The target is a bacterial 4Fe-4S binding protein.

Target sequence: MARIEIDKEFCKSCGLCVKECPKHIIQIGRTVNSKGYNVAEQTDESQCIGCKLCAIVCPDMAITVYK

Starting nanobody, numbered sequentially along its chain: QVQLVESGGGLVQAGGSLRLSCAASGNILPYHVWGWYRQTPGSQRELVATIAYRNGRRAGNTNYVDSVKGRFTISGDNAKNTVYLQMSSLKPEDTAVYYCNLREYDEETDEIYDYWGQGTQVTVSS

The predicted pose of the binder on its target:
């Protein structure tokens, strides 16, 4: 089963991962990092297909995909 | 392995246009994302635009930072291993060094590779 982790300190709330996810299971969450950004989060990891598109589009290299 | 070379920068008056090109040497993996970034002295590098491909087809969306929407267009030519940034209605605020980025996902090894060009200066005078 695939899932993602977002590194809180690298995320800058750009929203590219939200737009690119083909399953629409990523959102900008309510957790705020030390720099004041709302950190992206995966809403339903059971639907994750492990495609890695969110990780490769992230400009801050904040996302790791686990398969 | 992959080397990126930008071209097309220069000096232009406000309201003008430039087309940036970035060519990759070597083979590009079929699942990849091109990006254009820009940086002014003393600031962090800012994403400008992205375009993604998988197996010769567009993957996902083209993305732009809000400040360039409607003025800049990113496009790719996979046959030439090249990405472009068409910049129109240029403003002095667009002055920066522009960097080409290529990010690749290797489906066999499950690794992501990240490549950067040397940068090309764009200067917009009033």
């Amino acid at each position: 089963m695939a899932r993602i982790e977002i590194d809180k300190e690298f995320c800058k709330s750009c929203g590219l991962c939200v737009k690119e996810c083909p399953k629409h299971i990523i959102q900008i969450g309510r957790t705020v990092n030390s720099k004041g950004y709302n950190v992206a989060e995966q809403t339903d990891e059971s639907q994750c297909i492990g495609c890695k598109l969110c990780a490769i589009v992230c400009p801050d290299m904040a996302i790791t995909v686990y398969k | 392995q992959v080397q990126l070379v930008e071209s097309g920068g220069g000096l232009v008056q406000a309201g003008g246009s430039l087309r940036l090109s970035c060519a990759a040497s070597g083979n590009i993996l079929p699942y990849h994302v091109w990006g254009w970034y820009r940086q002014t002295p003393g600031s962090q590098r800012e994403l400008v635009a992205t375009i993604a491909y998988r197996n010769g087809r567009r993957a996902g969306n083209t993305n732009y930072v809000d400040s360039v929407k409607g003025r800049f267009t990113i496009s790719g030519d996979n046959a030439k291993n090249t990405v472009y940034l068409q910049m129109s209605s240029l403003k002095p605020e667009d002055t920066a060094v522009y960097y080409c980025n290529l990010r690749e996902y290797d489906e066999e090894t499950d690794e992501i590779y990240d490549y950067w060009g040397q940068g090309t200066q764009v200067t917009v005078s009033s």

All structures and binding effects described here are computed predictions, not measurements.

## Design 1

With A52E + R103D, predicted binding is reduced. In the starting binder, A52 in CDR2 has no steady contact, while R103 in CDR3 hydrogen-bonds to the backbone of target I56 and C58 and rests against I56 and M61. The variant cannot be placed reliably. Aspartate is short and cannot donate such bonds, a plausible cause, although either edit could contribute.

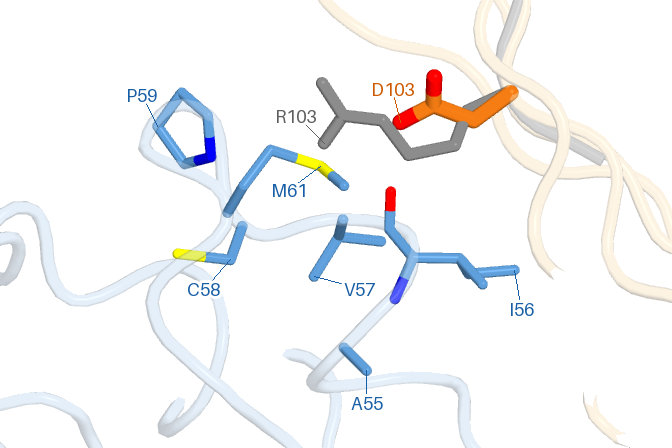
R103D overlaid on the earlier pose near target I56, C58 and M61, with the old side chain gray, the new one orange and target residues blue. These views use one predicted model apiece and draw its polar contacts as dashes; a bond that most other predictions lack is treated as absent in the text.

## Design 2

R103P + Y105P weakens the modelled interaction. Besides replacing R103, it removes the CDR3 tyrosine that lies against target K52 and I56 and hydrogen-bonds to K67. No dependable pose emerges. Prolines cannot supply those hydrogen bonds and may also distort the loop.

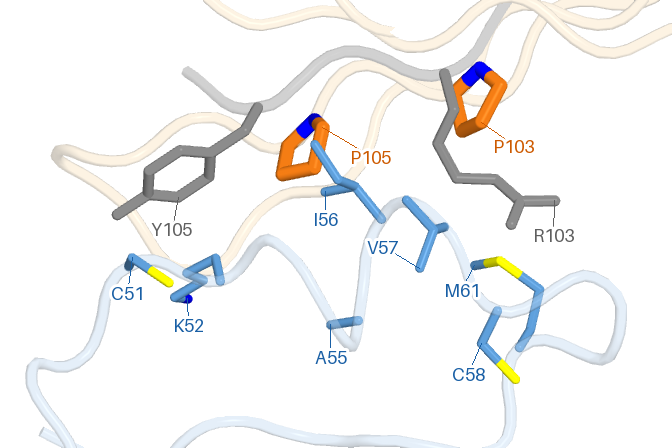
R103P + Y105P overlaid on the earlier pose, near target K52, I56, C58 and M61.

## Design 3

The predicted effect of G56N + Y105E is negative. Binder G56, in CDR2, has no stable contact to lose, and the new pose is uncertain. Glutamate might seem suited to target K52 and K67, but it gives up the ring that covers I56, which may matter more.

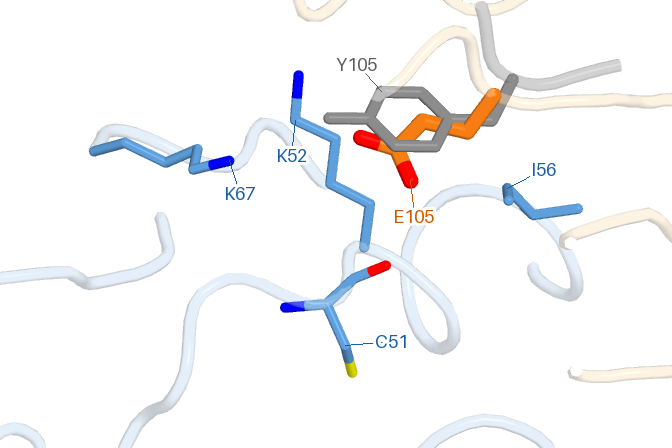
Y105E beside target K52, I56 and K67.

## Design 4

Y31S + D110Y is predicted to diminish binding. Binder Y31, in CDR1, hydrogen-bonds to the backbone of target C51 and leans on L53 and I56, while D110, in CDR3, forms salt bridges with target K52 and K67. The variant's placement is unresolved, but serine offers less nonpolar surface and tyrosine lacks the negative charge, so both are plausible losses.

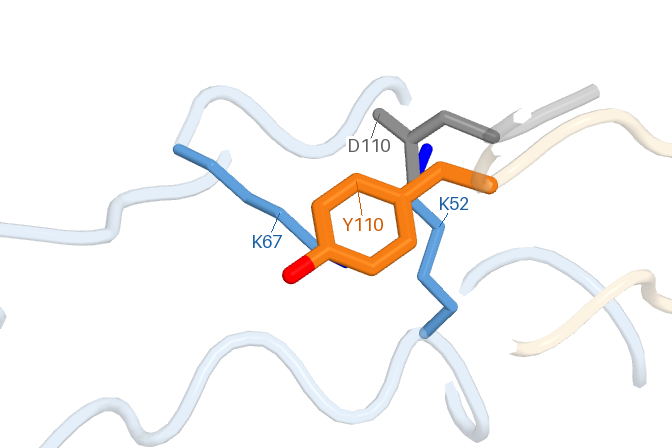
D110Y overlaid on the earlier pose, near target K52 and K67.

## Design 5

D110S alone reduces predicted binding. Although no reliable pose results, this design isolates the position. Serine is polar but short and neutral, which suggests that target K52 and K67 need a charged partner.

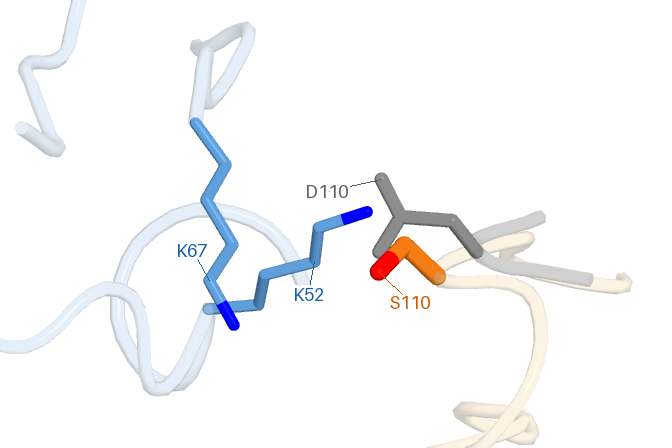
D110S beside target K52 and K67.

## Design 6

Under Y105H + D110S, the modelled interaction gets weaker. Both of these binder residues normally engage target K52 and K67, and their replacements have no trustworthy placement. D110S is unfavorable by itself, so little can be concluded about histidine.

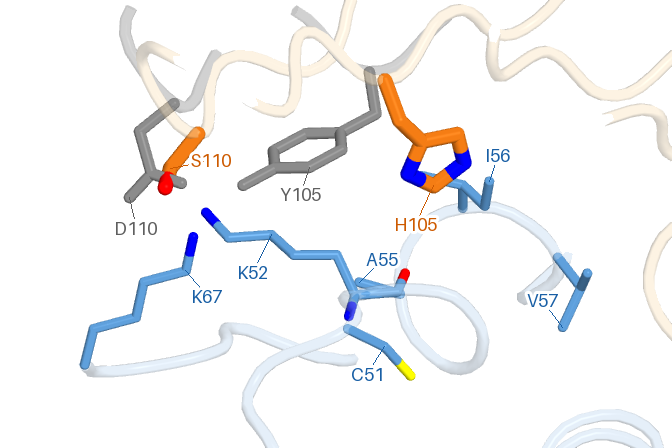
Y105H + D110S overlaid on the earlier pose, near target K52, I56 and K67.

## Design 7

Y31D + I112L leaves predicted binding essentially unchanged. It replaces the tyrosine beside target C51, L53 and I56, and conservatively swaps a CDR3 residue touching target A55. With the pose in doubt, contacts cannot explain this tolerance. The starting nanobody remains the running best.

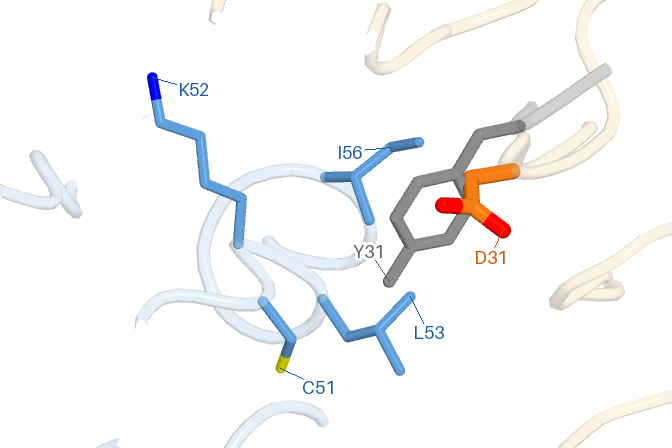
Y31D beside target C51, L53 and I56.

## Design 8

H32R improves predicted binding and becomes the running best. The CDR1 histidine has no lasting contact, and arginine only grazes target I56. Elsewhere, binder I112 gains contact with target K52, while binder Y31 loses contact with I56. The benefit may be indirect, arising from how the loops settle.

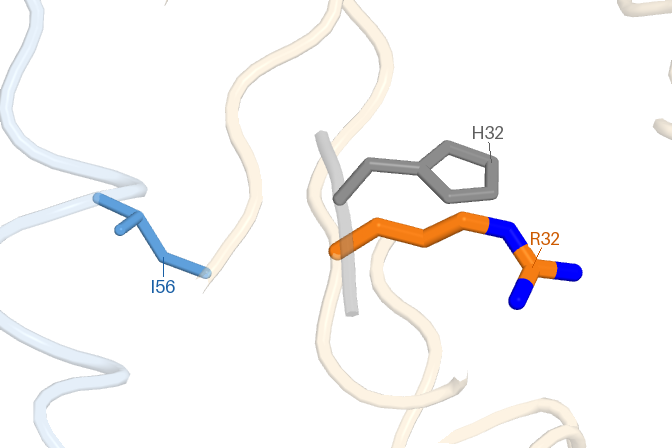
H32R beside target I56.

## Design 9

R57E + R103G makes the modelled interaction much weaker. Binder R57, in CDR2, has no steady partner, whereas R103 lies against target I56 and M61 and bonds to the C58 backbone. The variant has no convincing pose. Losing the whole R103 side chain is the likelier cause, though the charge reversal may add to it.

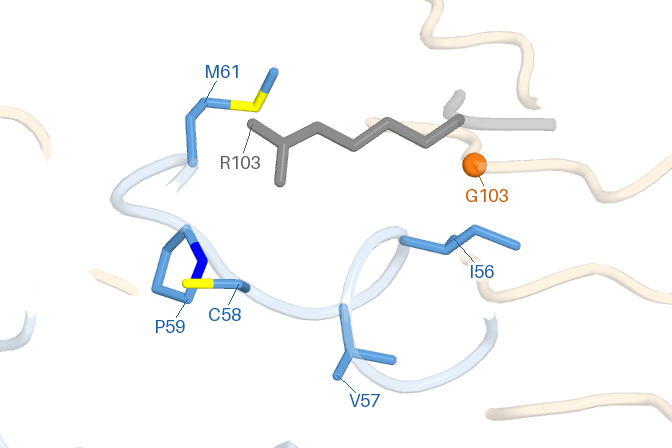
R103G near target I56, C58 and M61.

## Design 10

R32E has a negative predicted effect. The binder's arginine only brushes target I56, and glutamate yields no secure pose, so direct contacts explain little. Given that arginine also outperforms histidine, this position may favor positive charge.

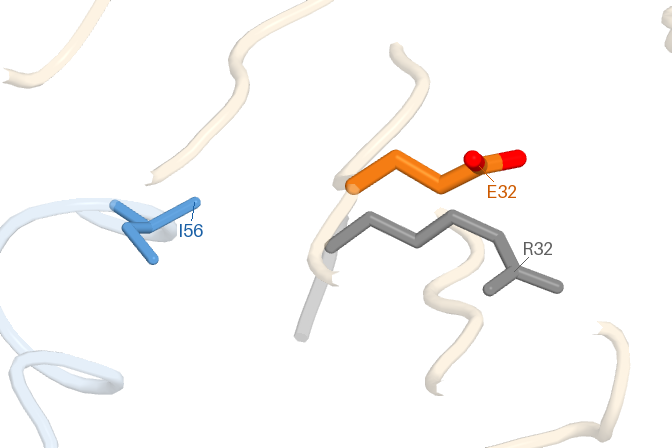
R32E beside target I56.

## Design 11

A59K + I112T is predicted to boost binding, and the running best takes on both edits. In CDR2, binder A59 just reaches target E20, but lysine holds no steady contact. Threonine at 112 keeps isoleucine's contact with target I56 and drops the one with K52.

Meanwhile, binder R54 gains a hydrogen bond to the backbone of target E20 and contact with L53, and framework N61 takes over from N63 in bonding to E20. This rearrangement may underlie the gain, but neither edit can be credited alone.

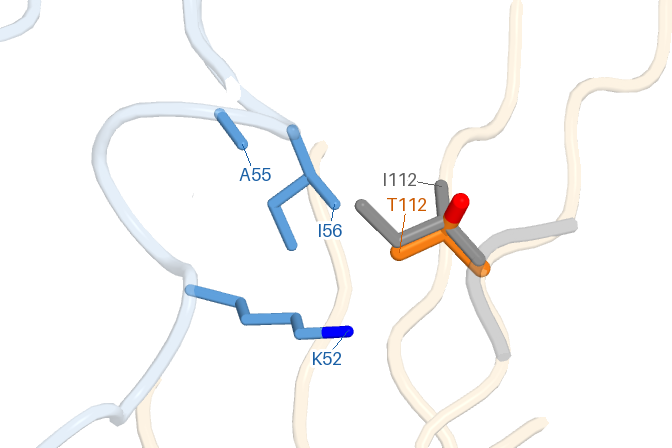
I112T beside target K52, A55 and I56.

## Design 12

With R103P + D110G, predicted binding is sharply reduced. The edits remove the arginine beside target I56, C58 and M61 and the aspartate paired with target K52 and K67. No credible pose remains, consistent with CDR3 losing both of these polar anchors.

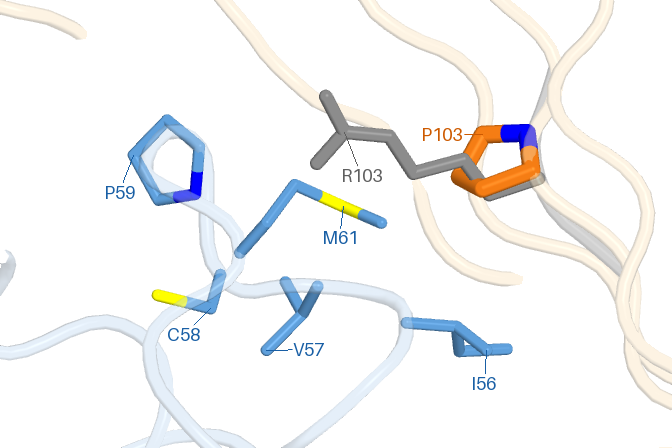
R103P overlaid on the earlier pose, near target I56, C58 and M61.

## Design 13

The modelled interaction gets stronger with A52V + R54K, giving a new running best. Binder A52 now touches target E20, and valine keeps that contact with a larger side chain. Lysine at binder position 54 retains arginine's bond to the E20 backbone and its contact with L53. It leaves target P22 to lie along E20 and form a salt bridge, while binder N61 stops resting against E20. Either the added bulk or the charge pairing could help.

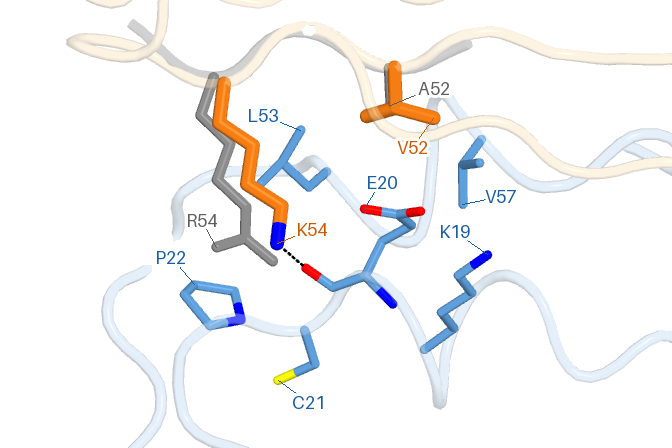
A52V + R54K near target E20, P22 and L53.

## Design 14

Y105V leaves predicted binding about the same and is not kept. The binder's tyrosine touches target C51 and K52 and hydrogen-bonds to K67, whereas valine touches K52 and I56. Binder K54 also loses its close fit against target E20. The nonpolar contact with I56 may roughly offset these losses.

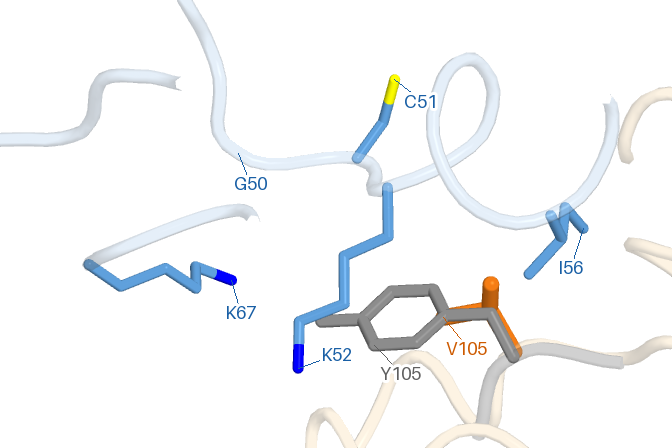
Y105V near target C51, K52, I56 and K67.

## Design 15

The predicted effect of K54H is roughly neutral, so the running best keeps lysine. Histidine preserves contact with target L53 but loses the salt bridge and other interactions with target E20. That salt bridge therefore seems to contribute little, perhaps because charged groups near the surface are already well served by water.

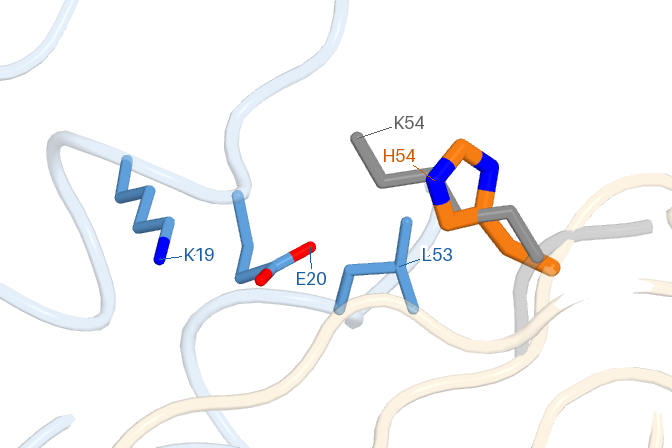
K54H near target E20 and L53.

## Design 16

Predicted binding is improved by Y31R + G56N, and both edits carry forward. By now, binder Y31 touches only target L53. Arginine keeps that contact and restores a hydrogen bond to the target C51 backbone, a good use of a long side chain with a polar tip. Binder N56, like glycine, has no steady contact, and binder K54 loses its interactions with target E20. The contacts point toward R31, but its effect is not isolated.

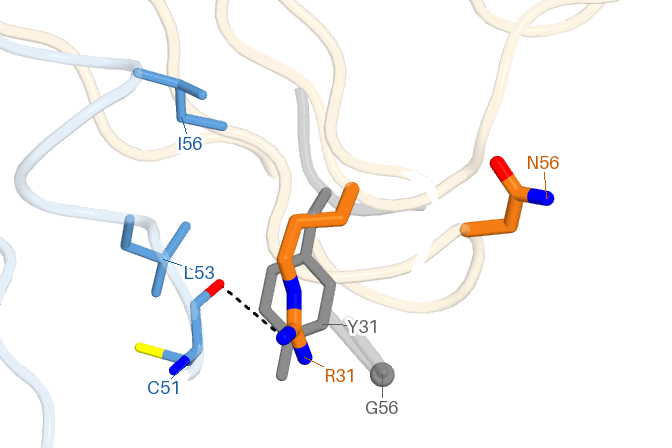
Y31R + G56N near target C51, L53 and I56.

## Design 17

On this background, Y105V strengthens the modelled interaction and joins the running best. Valine again trades tyrosine's contact with target C51 and bond to K67 for contact with I56, while staying against K52. Unlike in design 14, no contact is lost elsewhere, and binder R31 now engages C51. Either difference might explain why a previously neutral edit helps here.

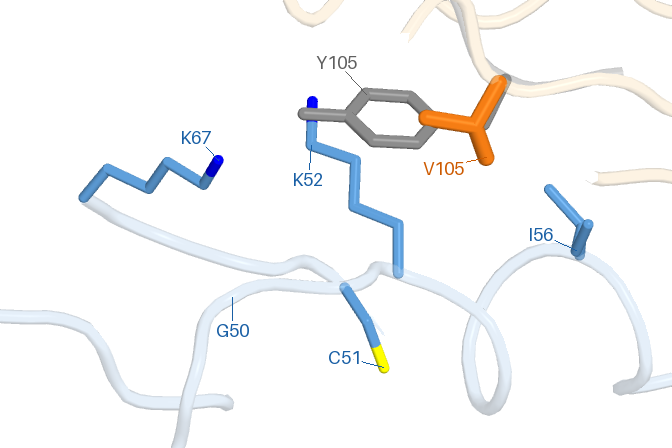
Y105V beside target C51, K52, I56 and K67.

## What the predictions favor

The best design overall carries Y31R + H32R + A52V + R54K + G56N + A59K + Y105V + I112T. Its predicted binding is greatly improved over the start, and its interface is modelled with confidence.

Final sequence: QVQLVESGGGLVQAGGSLRLSCAASGNILPRRVWGWYRQTPGSQRELVATIVYKNNRRKGNTNYVDSVKGRFTISGDNAKNTVYLQMSSLKPEDTAVYYCNLREVDEETDETYDYWGQGTQVTVSS

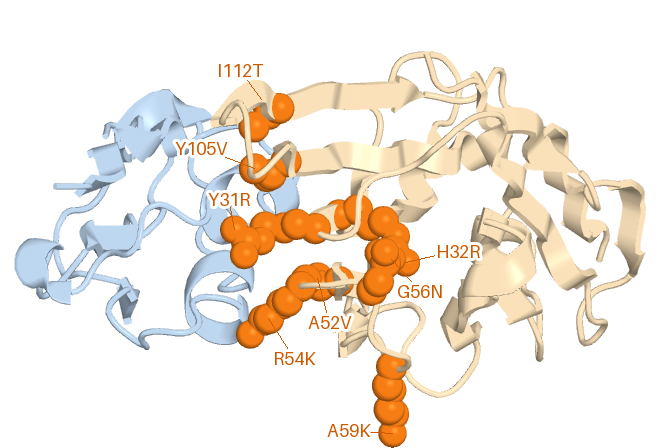
The whole final complex, with the target pale blue, the binder pale orange and side chains that differ from the start as orange spheres.

The predictions favor polar anchors around a nonpolar patch. Binder position 110 needs a negative charge facing target K52 and K67. Position 103 appears to need arginine, whose length covers target I56 and M61 while its tip bonds to the C58 backbone, although it is only ever replaced alongside another edit.

Target L53, I56 and V57 suit nonpolar surface, supplied by binder V33, V105 and the long side chains of R31 and K54. R31 also bonds to the target C51 backbone, and arginine is favored at binder position 32 despite little direct contact. Binder V52 rests against target E20, where a salt bridge from position 54 appears dispensable. In the framework, whose residues are never edited, Y37 and L47 cover target P59, while N61, T62 and N63 provide hydrogen bonds around target K19 and E20.

The predictions argue against neutralizing binder D110 or placing glutamate at 32. With less certainty, since these edits come in pairs, they also disfavor aspartate, glycine or proline at 103 and glutamate or proline at 105.